Side-chain edits in an antibody Fv designed against PilT

The target was the twitching motility protein PilT from Pseudomonadota: MNYLLDTHTFLWAAFSPNKLSAKAREAIRLAENQVSVSSVSFWEISLKYTLGKIELSNCTPADMPDIATQMGIEIVQLGAQETASFYQLPKVAHKDPFDRMIIWQAIQQQRILVSKDANFPEYRQFGLKVLW

The starting Fv had a heavy chain (HC) and a light chain (LC), each numbered sequentially: VH: EVQLVQSGAEVKKPGSSVKVSCKASGYTFTDHYISWVRQAPGQGLEWMGEINPEDDYAYYAQKFQGRVTITADESTSTAYMELSSLRSEDTAVYYCARLSDEAWQWLDYWGQGTLVTVSS VL: NFMLTQPHSVSESPGKTVTISCTRSSGNGKLLDVQWYQQRPGSAPTTVIYRNNRRPSGVPDRFSGSIDSSSNSASLTISGLKTEDEADYYCQSFDPFLTTIVFGGGTKLTVL

A model of the two together, with the target as the first chain:
């Protein structure tokens, strides 16, 4: 299975795995699964850190790519074509641009998004698959 | 007042199994993971695994995978650790400990320990 | 292969200050989050420091913790040392790759 973690799921996997559902923790743990995190999540972490909305213990957002690598999590880059096509993701009441870009990556790359967010199942009508 | 009370000391023969209980009180049992940690005589602490009592899902250190089984019974607020195929090297004090529900991997309350002696 | 290295023993006189180190000495990666446990002979461990530098309720403020990214190590500092502080001390961190709690080897503190 090919999984993409949202930003909160990535942070919980790294620092607070007791916050993960059993399904999410199993999906991340099994060696047969391909688990990834978007570079968009690193941007979101970096921005929220400077705004004081995220606290990190003895690390900075600059450490997040190395932490992902140590966990065996693939880092998904943003491509120009993928980014430019984002306008094709239909508008919904949910507006967070980080979430919507991660959702678009999951749809375009046919990855299962691992997320607790109650707003993400609404995107299933556009081809999103969600696990929690 | 949070308390973790463990079953009494045991003497076992090599090749047998032991099951240690850990009864929790003073908090909502399903809100916290229970970890199991052992300490051989004169040695340090060694993490064995943990369980989420809410969904009964257990996680094991690689060293113990296949020999340890961790379970929980919500109705009695009790966690269990069973170690099979015992060897003399398994002689140790076995602790249960509660994982804090804060964002970090902090063991905030500990049981009194259970001595398991494996005599050859 | 994540390991935490502590000195085997330290000693100091009553009223003095002692520092116990805990170093991540193997594998790639940064030491991020460290807990400290005190264990007196014949007793279960108790937490004296969590999240690098925080004290649980009831732990005297002469216990303090710190973490140093440049040396990839944490420190437990006990000031105003008392004979009752004589115990074994363990550092603990988490390995997110193996999803396991990792303990240091322990340090025996002797108060002379």
């Amino acid at each position: 299975m090919n999984y993409l973690l949202d930003t909160h799921t990535f942070l919980w996997a790294a620092f607070s795995p007791n916050k993960l559902s059993a399904k999410a923790r199993e999906a991340i743990r099994l060696a047969e699964n391909q688990v990834s995190v978007s570079s968009v999540s690193f941007w979101e972490i970096s921005l929220k850190y400077t705004l004081g909305k995220i606290e990190l213990s003895n690390c900075t957002p600059a450490d997040m790519p190395d932490i992902a690598t140590q966990m065996g999590i693939e880092i998904v880059q943003l491509g120009a074509q993928e980014t430019a096509s984002f306008y094709q993701l239909p508008k919904v009441a949910h507006k967070d641009p980080f979430d919507r870009m991660i959702i678009w990556q999951a749809i375009q790359q046919q990855r299962i998004l691992v997320s607790k967010d109650a707003n993400f199942p609404e995107y299933r009508q556009f081809g999103l698959k969600v696990l929690w | 007042e949070v308390q973790l009370v463990q079953s009494g000391a045991e003497v076992k023969k090599p090749g047998s199994s032991v099951k240690v209980s850990c009864k929790a009180s003073g908090y909502t049992f399903t809100d916290h993971y229970i970890s199991w940690v052992r300490q051989a005589p004169g040695q340090g602490l060694e993490w064995m695994g943990e369980i989420n009592p809410e969904d009964d899902y257990a996680y094991y250190a690689q060293k113990f995978q296949g020999r340890v089984t961790i379970t929980a019974d919500e109705s009695t607020s009790t966690a269990y650790m069973e170690l099979s195929s015992l060897r003399s090297e398994d002689t140790a004090v076995y602790y249960c400990a509660r994982l804090s529900d804060e964002a970090w991997q902090w063991l905030d309350y500990w049981g009194q320990g259970t001595l398991v002696t494996v005599s050859s | 292969n994540f390991m935490l290295t502590q000195p085997h023993s330290v000693s100091e006189s009553p009223g003095k200050t002692v520092t116990i180190s805990c170093t991540r000495s193997s594998g790639n990666g940064k030491l991020l989050d460290v807990q400290w446990y005190q264990q007196r002979p014949g007793s279960a461990p108790t937490t004296v420091i969590y999240r690098n530098n925080r004290r649980p309720s009831g732990v005297p403020d002469r216990f303090s913790g710190s973490i140093d990214s440049s040396s990839n190590s944490a420190s437990l500092t006990i000031s105003g040392l008392k004979t009752e502080d004589e115990a074994d001390y363990y550092c603990q961190s988490f390995d997110p790759f193996l999803t396991t709690i990792v303990f240091g080897g322990g340090t025996k503190l002797t108060v002379l």

All structures and binding effects here were predicted, not measured, and could be mistaken.

The first trial made HC p.Asp55Glu in CDR-H2, where the aspartate only grazed target Ala22. Once this edit was made, the predicted interaction was greatly strengthened, and the variant became the best design so far. The glutamate rested against target Ser21 and Ala22 and hydrogen-bonded to the Ala22 backbone, while HC Tyr57 gained packing against target Glu26. One extra methylene probably let the same charged group reach the start of this helix.

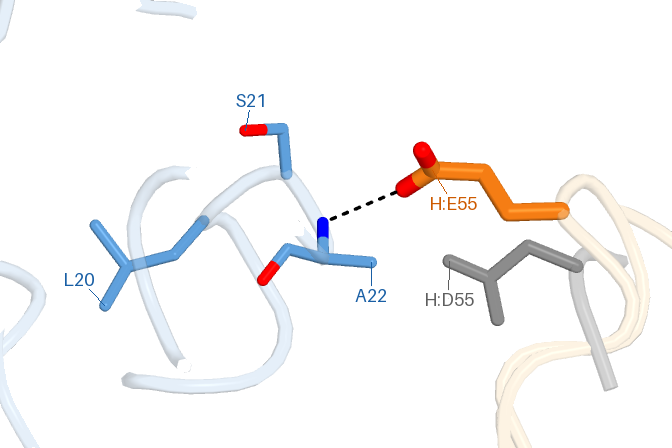
HC p.Asp55Glu is shown by target Leu20, Ser21 and Ala22, with the old side chain gray, the new one orange and the target blue. Throughout, dashed lines are the polar contacts of just the one model drawn; the discussion ignores those that don't recur across predictions.

Trial 2 made LC p.Pro96Leu in CDR-L3, replacing a proline that lay against target Ala14 and Met71. Following this edit, the Fv was predicted to bind far more weakly, and proline was kept. Leucine touched only Ala14; LC Phe97 also lost Met71, and LC Leu32 lost a backbone hydrogen bond to target Ser57. The rigid proline ring may have shaped the loop to fit this nonpolar patch.

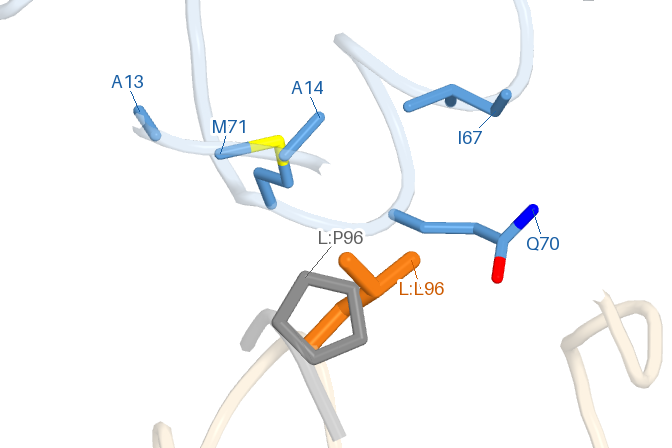
LC p.Pro96Leu is shown with target Ala13, Ala14, Ile67, Gln70 and Met71.

Trial 3 made LC p.Phe94Gly in the same loop, where the phenyl ring covered target Pro17. With this edit, the binder was expected to bind much less tightly, so it was not adopted. Glycine made no lasting contact, and LC Pro96 parted from target Met71. Aromatic rings stack well on proline, and removing this one probably both emptied that space and loosened the loop.

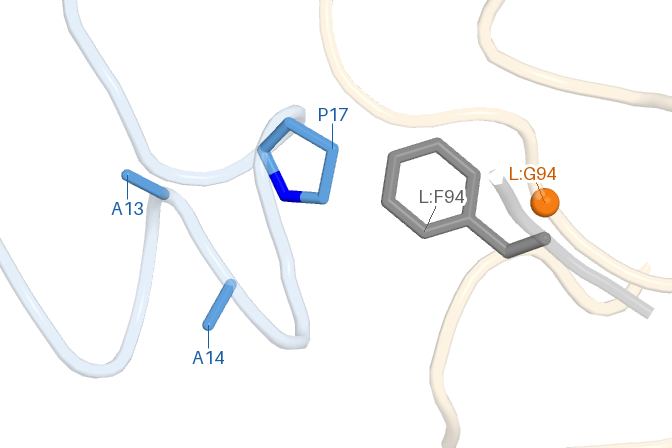
LC p.Phe94Gly is shown with target Ala13, Ala14 and Pro17.

Trial 4 combined HC p.Tyr33Phe + HC p.Trp104Tyr. The CDR-H1 tyrosine touched target Asn18, while the CDR-H3 tryptophan lay against target Phe15 and Ser57 and hydrogen-bonded to Ser16. The variant was predicted to bind about as well and was not carried forward. The new rings kept Asn18 and Phe15, respectively, although the tryptophan's other contacts disappeared. Retaining aromatic side chains apparently preserved enough of the fit.

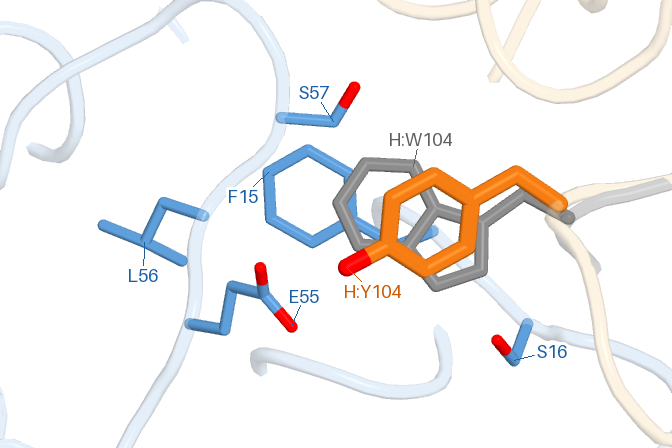
HC p.Trp104Tyr is shown with target residues including Phe15, Ser16 and Ser57.

Trial 5 made LC p.Thr99Asp in CDR-L3, where threonine touched target Pro17. Its computed effect on binding was strongly favorable, and the edit joined the best design so far. Aspartate formed salt bridges with target Arg25 and Arg29. HC Tyr59 also gained contact with Arg29, and LC Leu32 with target Ile67. The two arginines sat one helical turn apart, likely forming a positive patch well suited to a carboxylate.

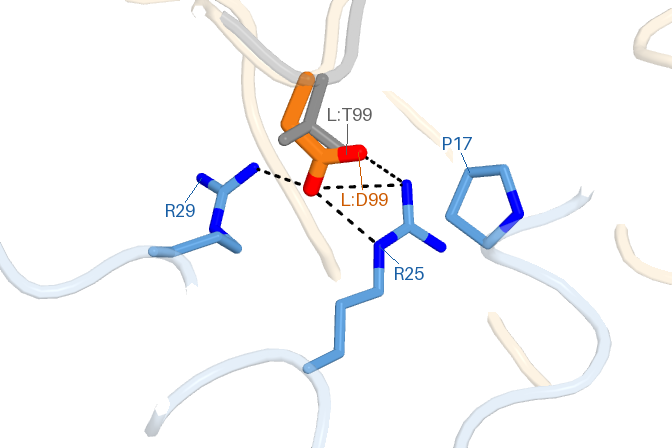
LC p.Thr99Asp is shown with target Pro17, Arg25 and Arg29.

Trial 6 paired HC p.Ala103Gly + LC p.Arg51His. The CDR-H3 alanine brushed target Ser16, and the CDR-L2 arginine formed a salt bridge with target Glu55. When the binder carried both, its predicted affinity rose, and both entered the best design so far. The glycine backbone hydrogen-bonded to Ser16, while histidine gave up the salt bridge and settled against target Ser57, which also gained a hydrogen bond from LC Asp33. A closer local fit may have outweighed the lost ion pair, but neither edit could be credited alone.

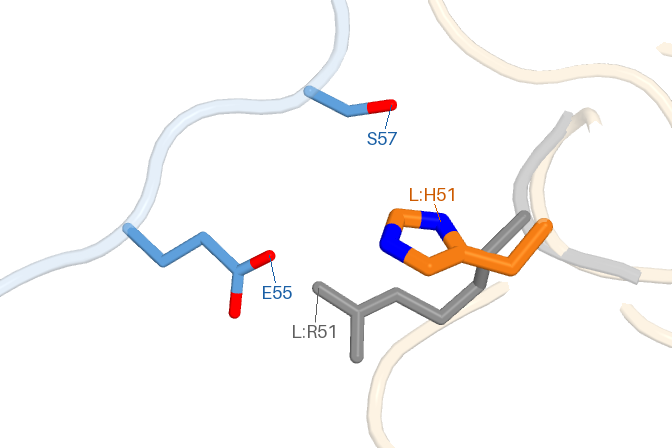
LC p.Arg51His is shown with target Glu55 and Ser57.

Trial 7 made HC p.Asp101Asn in CDR-H3, where aspartate scarcely reached target Lys19. Once it was made, the modelled interaction was essentially preserved, and the best design so far stood. Asparagine only skimmed target Asn18 and Lys19, suggesting that charge mattered little at so loose a contact.

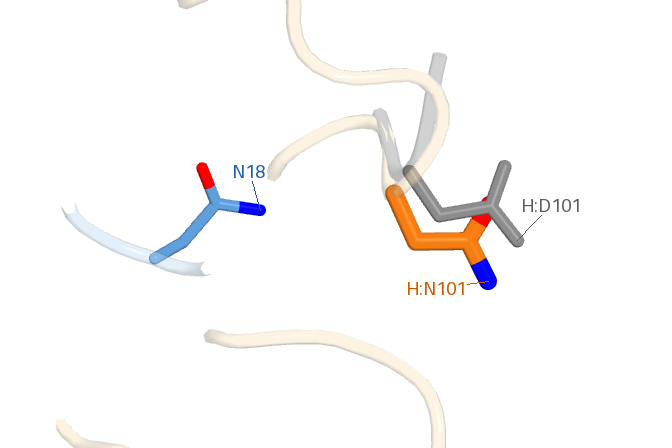
HC p.Asp101Asn is shown with target Asn18.

Trial 8 combined HC p.Leu99Gln + LC p.Asn52Ser. The CDR-H3 leucine rested on target Asn18, and the CDR-L2 asparagine hydrogen-bonded to target Ser57. Following these edits, the Fv was predicted to bind far more weakly, and neither was kept. Glutamine hardly met Asn18, serine bonded to target Asn58 instead of Ser57, and several hydrogen bonds elsewhere shifted or vanished. Poorer packing, the rearranged bonding or both could have been responsible.

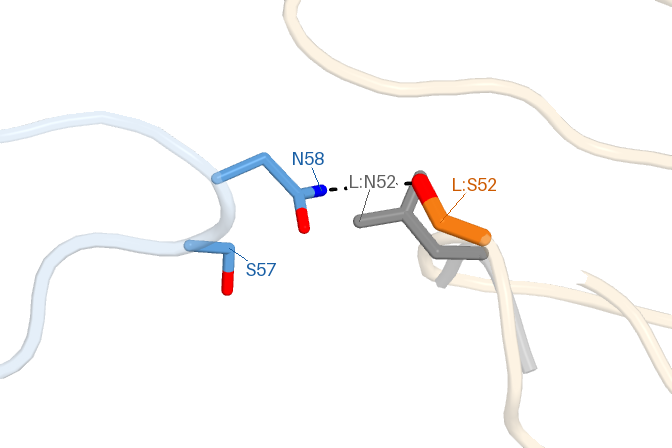
LC p.Asn52Ser is shown with target Ser57 and Asn58.

Trial 9 made HC p.Leu99Ile alone, changing the same leucine against target Asn18. With this edit, the binder was expected to bind less tightly, and leucine stayed. Isoleucine still touched Asn18, but HC Tyr33 lost its hydrogen bond to that residue's backbone, and the backbone of framework HC Tyr60 lost one to target Arg29. Since the two side chains are isomers, shape probably mattered here beyond nonpolar character.

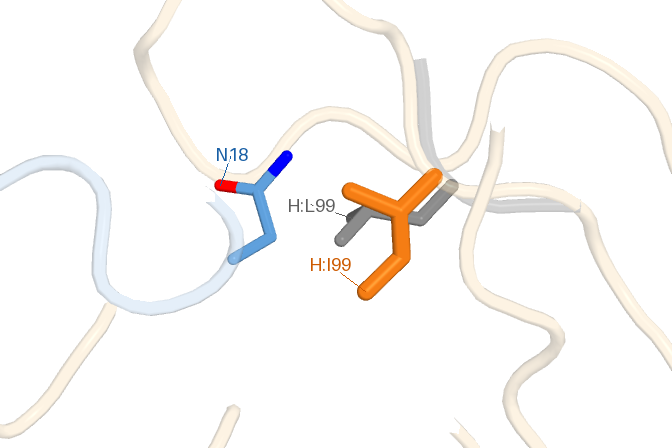
HC p.Leu99Ile is shown with target Asn18.

Trial 10 tested HC p.Tyr59Phe + HC p.Leu99Ile. The CDR-H2 tyrosine lay along target Arg25 and Arg29, and the leucine against Asn18. This variant was predicted to bind worse and was set aside. Phenylalanine kept both arginines and added target Ala22 and Glu26, while isoleucine retained Asn18. The isoleucine edit had been unfavorable alone and might account for the decline; the ring's broader contact did not rescue it.

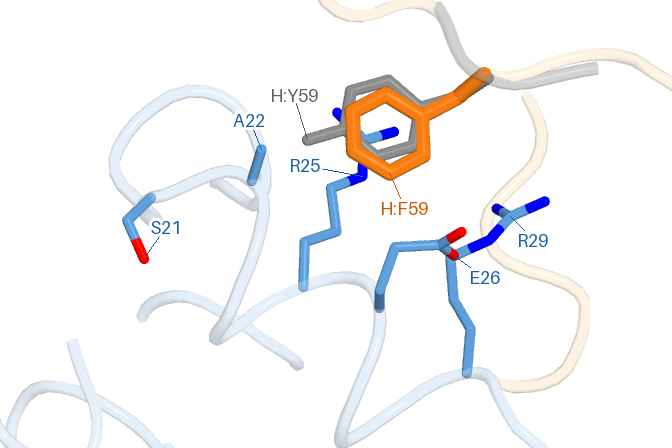
HC p.Tyr59Phe is shown with target Ser21, Ala22, Arg25, Glu26 and Arg29.

Trial 11 made HC p.Tyr33Ser, replacing the ring that leaned on target Asn18 and hydrogen-bonded to its backbone. The computed effect on binding was unfavorable, and tyrosine remained. Serine held no stable contact, and HC Glu55 lost its packing against target Ser21 and its hydrogen bond to Ala22. Given that phenylalanine had been tolerated within the pair in trial 4, the ring seemed more valuable than the hydroxyl.

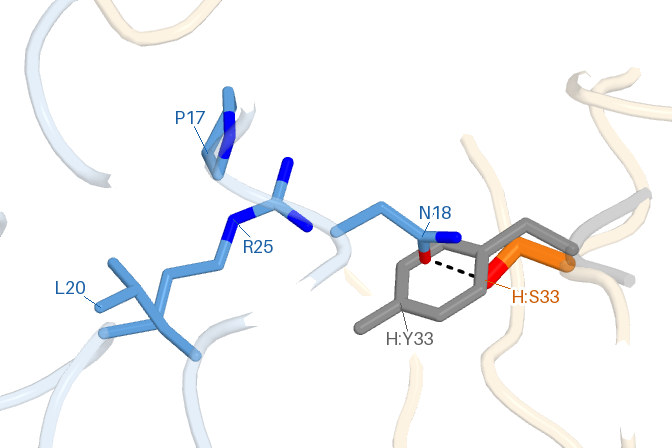
HC p.Tyr33Ser is shown with target Pro17, Asn18, Leu20 and Arg25.

Trial 12 combined HC p.Glu50Pro + HC p.Gly103Ile. The CDR-H2 glutamate formed a salt bridge with target Arg25, and the glycine backbone bonded to target Ser16. When the binder carried both, its predicted affinity fell sharply, and the pair was dropped. Proline made no persistent contact, isoleucine merely brushed target Phe15 and Ser16, and HC Leu99 came away from Asn18 of the target. Losing the ion pair and crowding CDR-H3 were both plausible causes, which this trial could not separate.

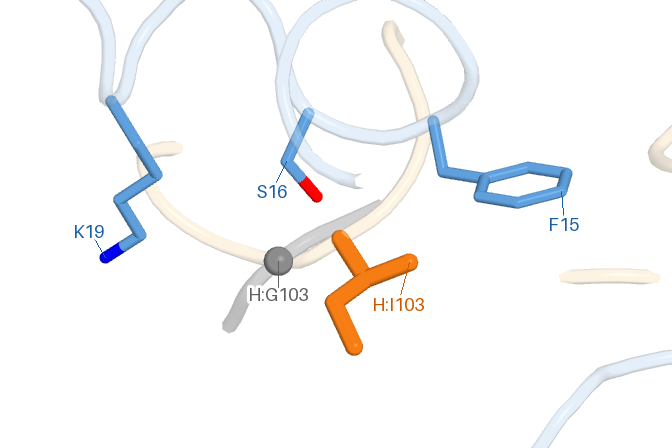
HC p.Gly103Ile is shown with target Phe15, Ser16 and Lys19.

Trial 13 made HC p.Tyr57Ala in CDR-H2, where tyrosine covered target Ala22 and Glu26 and hydrogen-bonded to the latter. Once it was made, the predicted interaction stayed about level with that of the best design so far, which was retained. Alanine only grazed Ala22, and the contacts did not explain why losing the ring cost so little. The two hydrogen bonds lost in trial 9 also vanished here, so they were unlikely to explain that earlier decline by themselves.

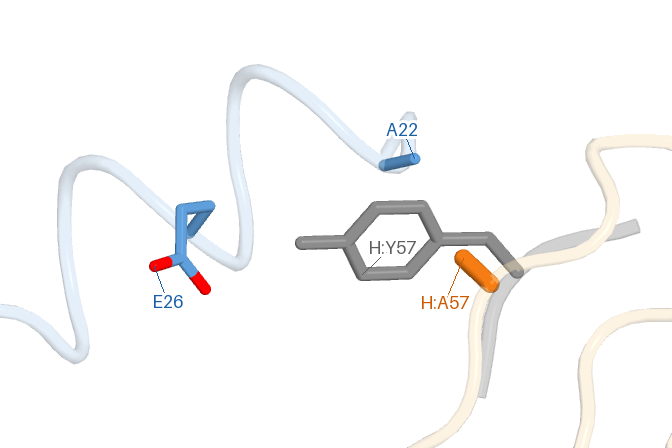
HC p.Tyr57Ala is shown with target Ala22 and Glu26.

Trial 14 paired LC p.Arg54Lys + LC p.Asp99Gly. The CDR-L2 arginine formed a salt bridge with target Glu55, and the aspartate bridged target Arg25 and Arg29. Following these edits, the Fv was predicted to bind more weakly, and neither was adopted. Lysine found no steady partner, and glycine offered only a backbone hydrogen bond to Arg25. Trial 5 pointed to the missing carboxylate as the likelier cause, although it was not isolated here.

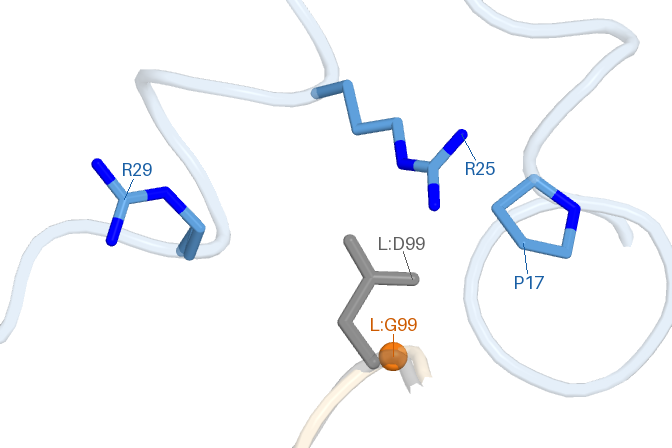
LC p.Asp99Gly is shown with target Pro17, Arg25 and Arg29.

Trial 15 tested HC p.Tyr57Phe + LC p.Arg54Gly, changing the tyrosine on target Ala22 and Glu26 and the arginine paired with target Glu55. With these edits, the binder was expected to bind about as tightly, and the best design so far was unchanged. Phenylalanine kept the packing without the hydrogen bond, and glycine made no lasting contact. Both polar links appeared dispensable, perhaps because water could satisfy the two target glutamates equally well.

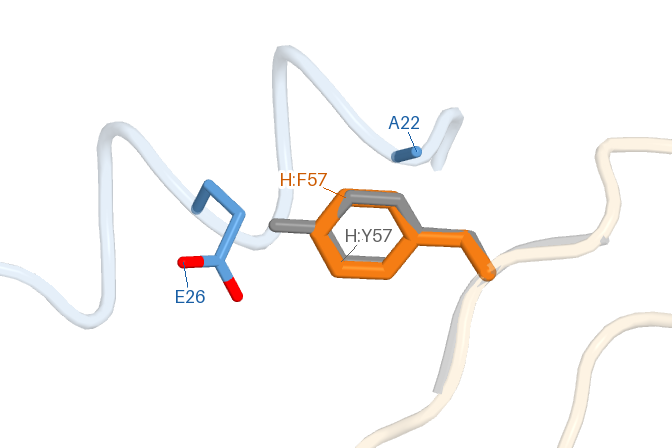
HC p.Tyr57Phe is shown with target Ala22 and Glu26.

Trial 16 made HC p.Gln105Gly in CDR-H3, where glutamine lay against target Pro17 and hydrogen-bonded to Asn18. The variant was predicted to bind worse and was not kept. Glycine only skimmed target Phe15 and Asn18. Glutamine had probably served in two ways, with its methylenes against the proline and its amide engaging the asparagine.

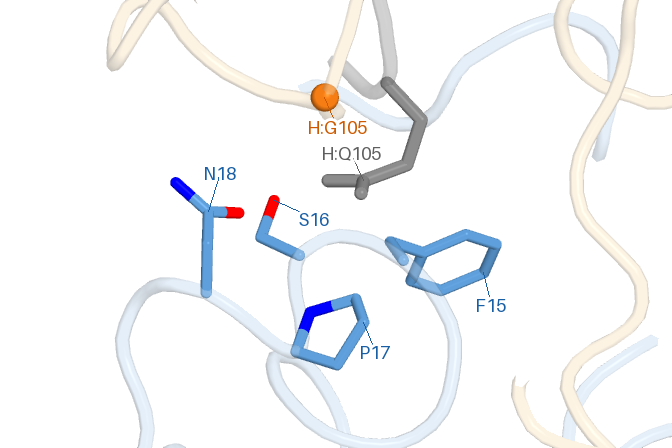
HC p.Gln105Gly is shown with target Phe15, Ser16, Pro17 and Asn18.

Trial 17 combined HC p.Gln105Met + LC p.Asn52Ser, replacing the glutamine on target Pro17 and Asn18 and the asparagine bonded to target Ser57. The computed effect on binding was unfavorable, and both were discarded. Methionine touched Pro17 and Asn18 without the hydrogen bond, and serine again switched to target Asn58. Losing either amide might have been costly, but neither edit was tested alone.

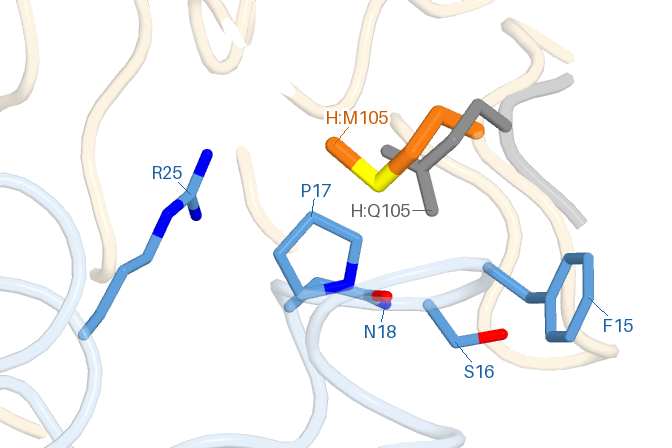
HC p.Gln105Met is shown with target Phe15, Ser16, Pro17, Asn18 and Arg25.

The best design overall was that of trial 6, carrying HC p.Asp55Glu + HC p.Ala103Gly + LC p.Arg51His + LC p.Thr99Asp. It was predicted to bind far better than the starting Fv, and its interface was modelled with confidence.

Its sequence was: VH: EVQLVQSGAEVKKPGSSVKVSCKASGYTFTDHYISWVRQAPGQGLEWMGEINPEEDYAYYAQKFQGRVTITADESTSTAYMELSSLRSEDTAVYYCARLSDEGWQWLDYWGQGTLVTVSS VL: NFMLTQPHSVSESPGKTVTISCTRSSGNGKLLDVQWYQQRPGSAPTTVIYHNNRRPSGVPDRFSGSIDSSSNSASLTISGLKTEDEADYYCQSFDPFLDTIVFGGGTKLTVL

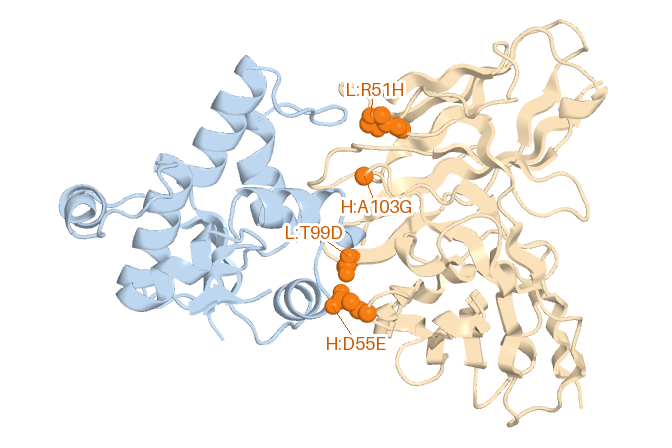
The whole final complex is shown with the target pale blue, the binder pale orange and the side chains that differ from the start as orange spheres.

Overall, the predictions favored acidic side chains facing the target helix from Ala22 to Arg29. The clearest gains came from aspartate at LC 99, opposite both arginines, and glutamate at HC 55, long enough to reach the start of the helix. HC Glu50 supplied another salt bridge to target Arg25, though it was only changed within a pair.

Around target Ala14 to Asn18, they favored closely fitting shapes: LC Pro96 against Ala14 and Met71, LC Phe94 over Pro17, and an aromatic ring at HC 33, leucine at HC 99 and glutamine at HC 105 around Asn18. HC Gly103 and LC His51 were favored together, and both rings tried at HC 104 covered target Phe15. LC Asn52 seemed worth keeping against target Ser57, since both variants with serine there fared worse, albeit alongside other edits.

HC 57, HC 101 and LC 54 tolerated the changes tried, so a visible contact did not always mean a needed one. The predictions argued against stripping the side chains that enclosed target Pro17 and Asn18, removing the acids facing the two arginines, and assuming that one nonpolar residue could stand in for another at LC 96 or HC 99.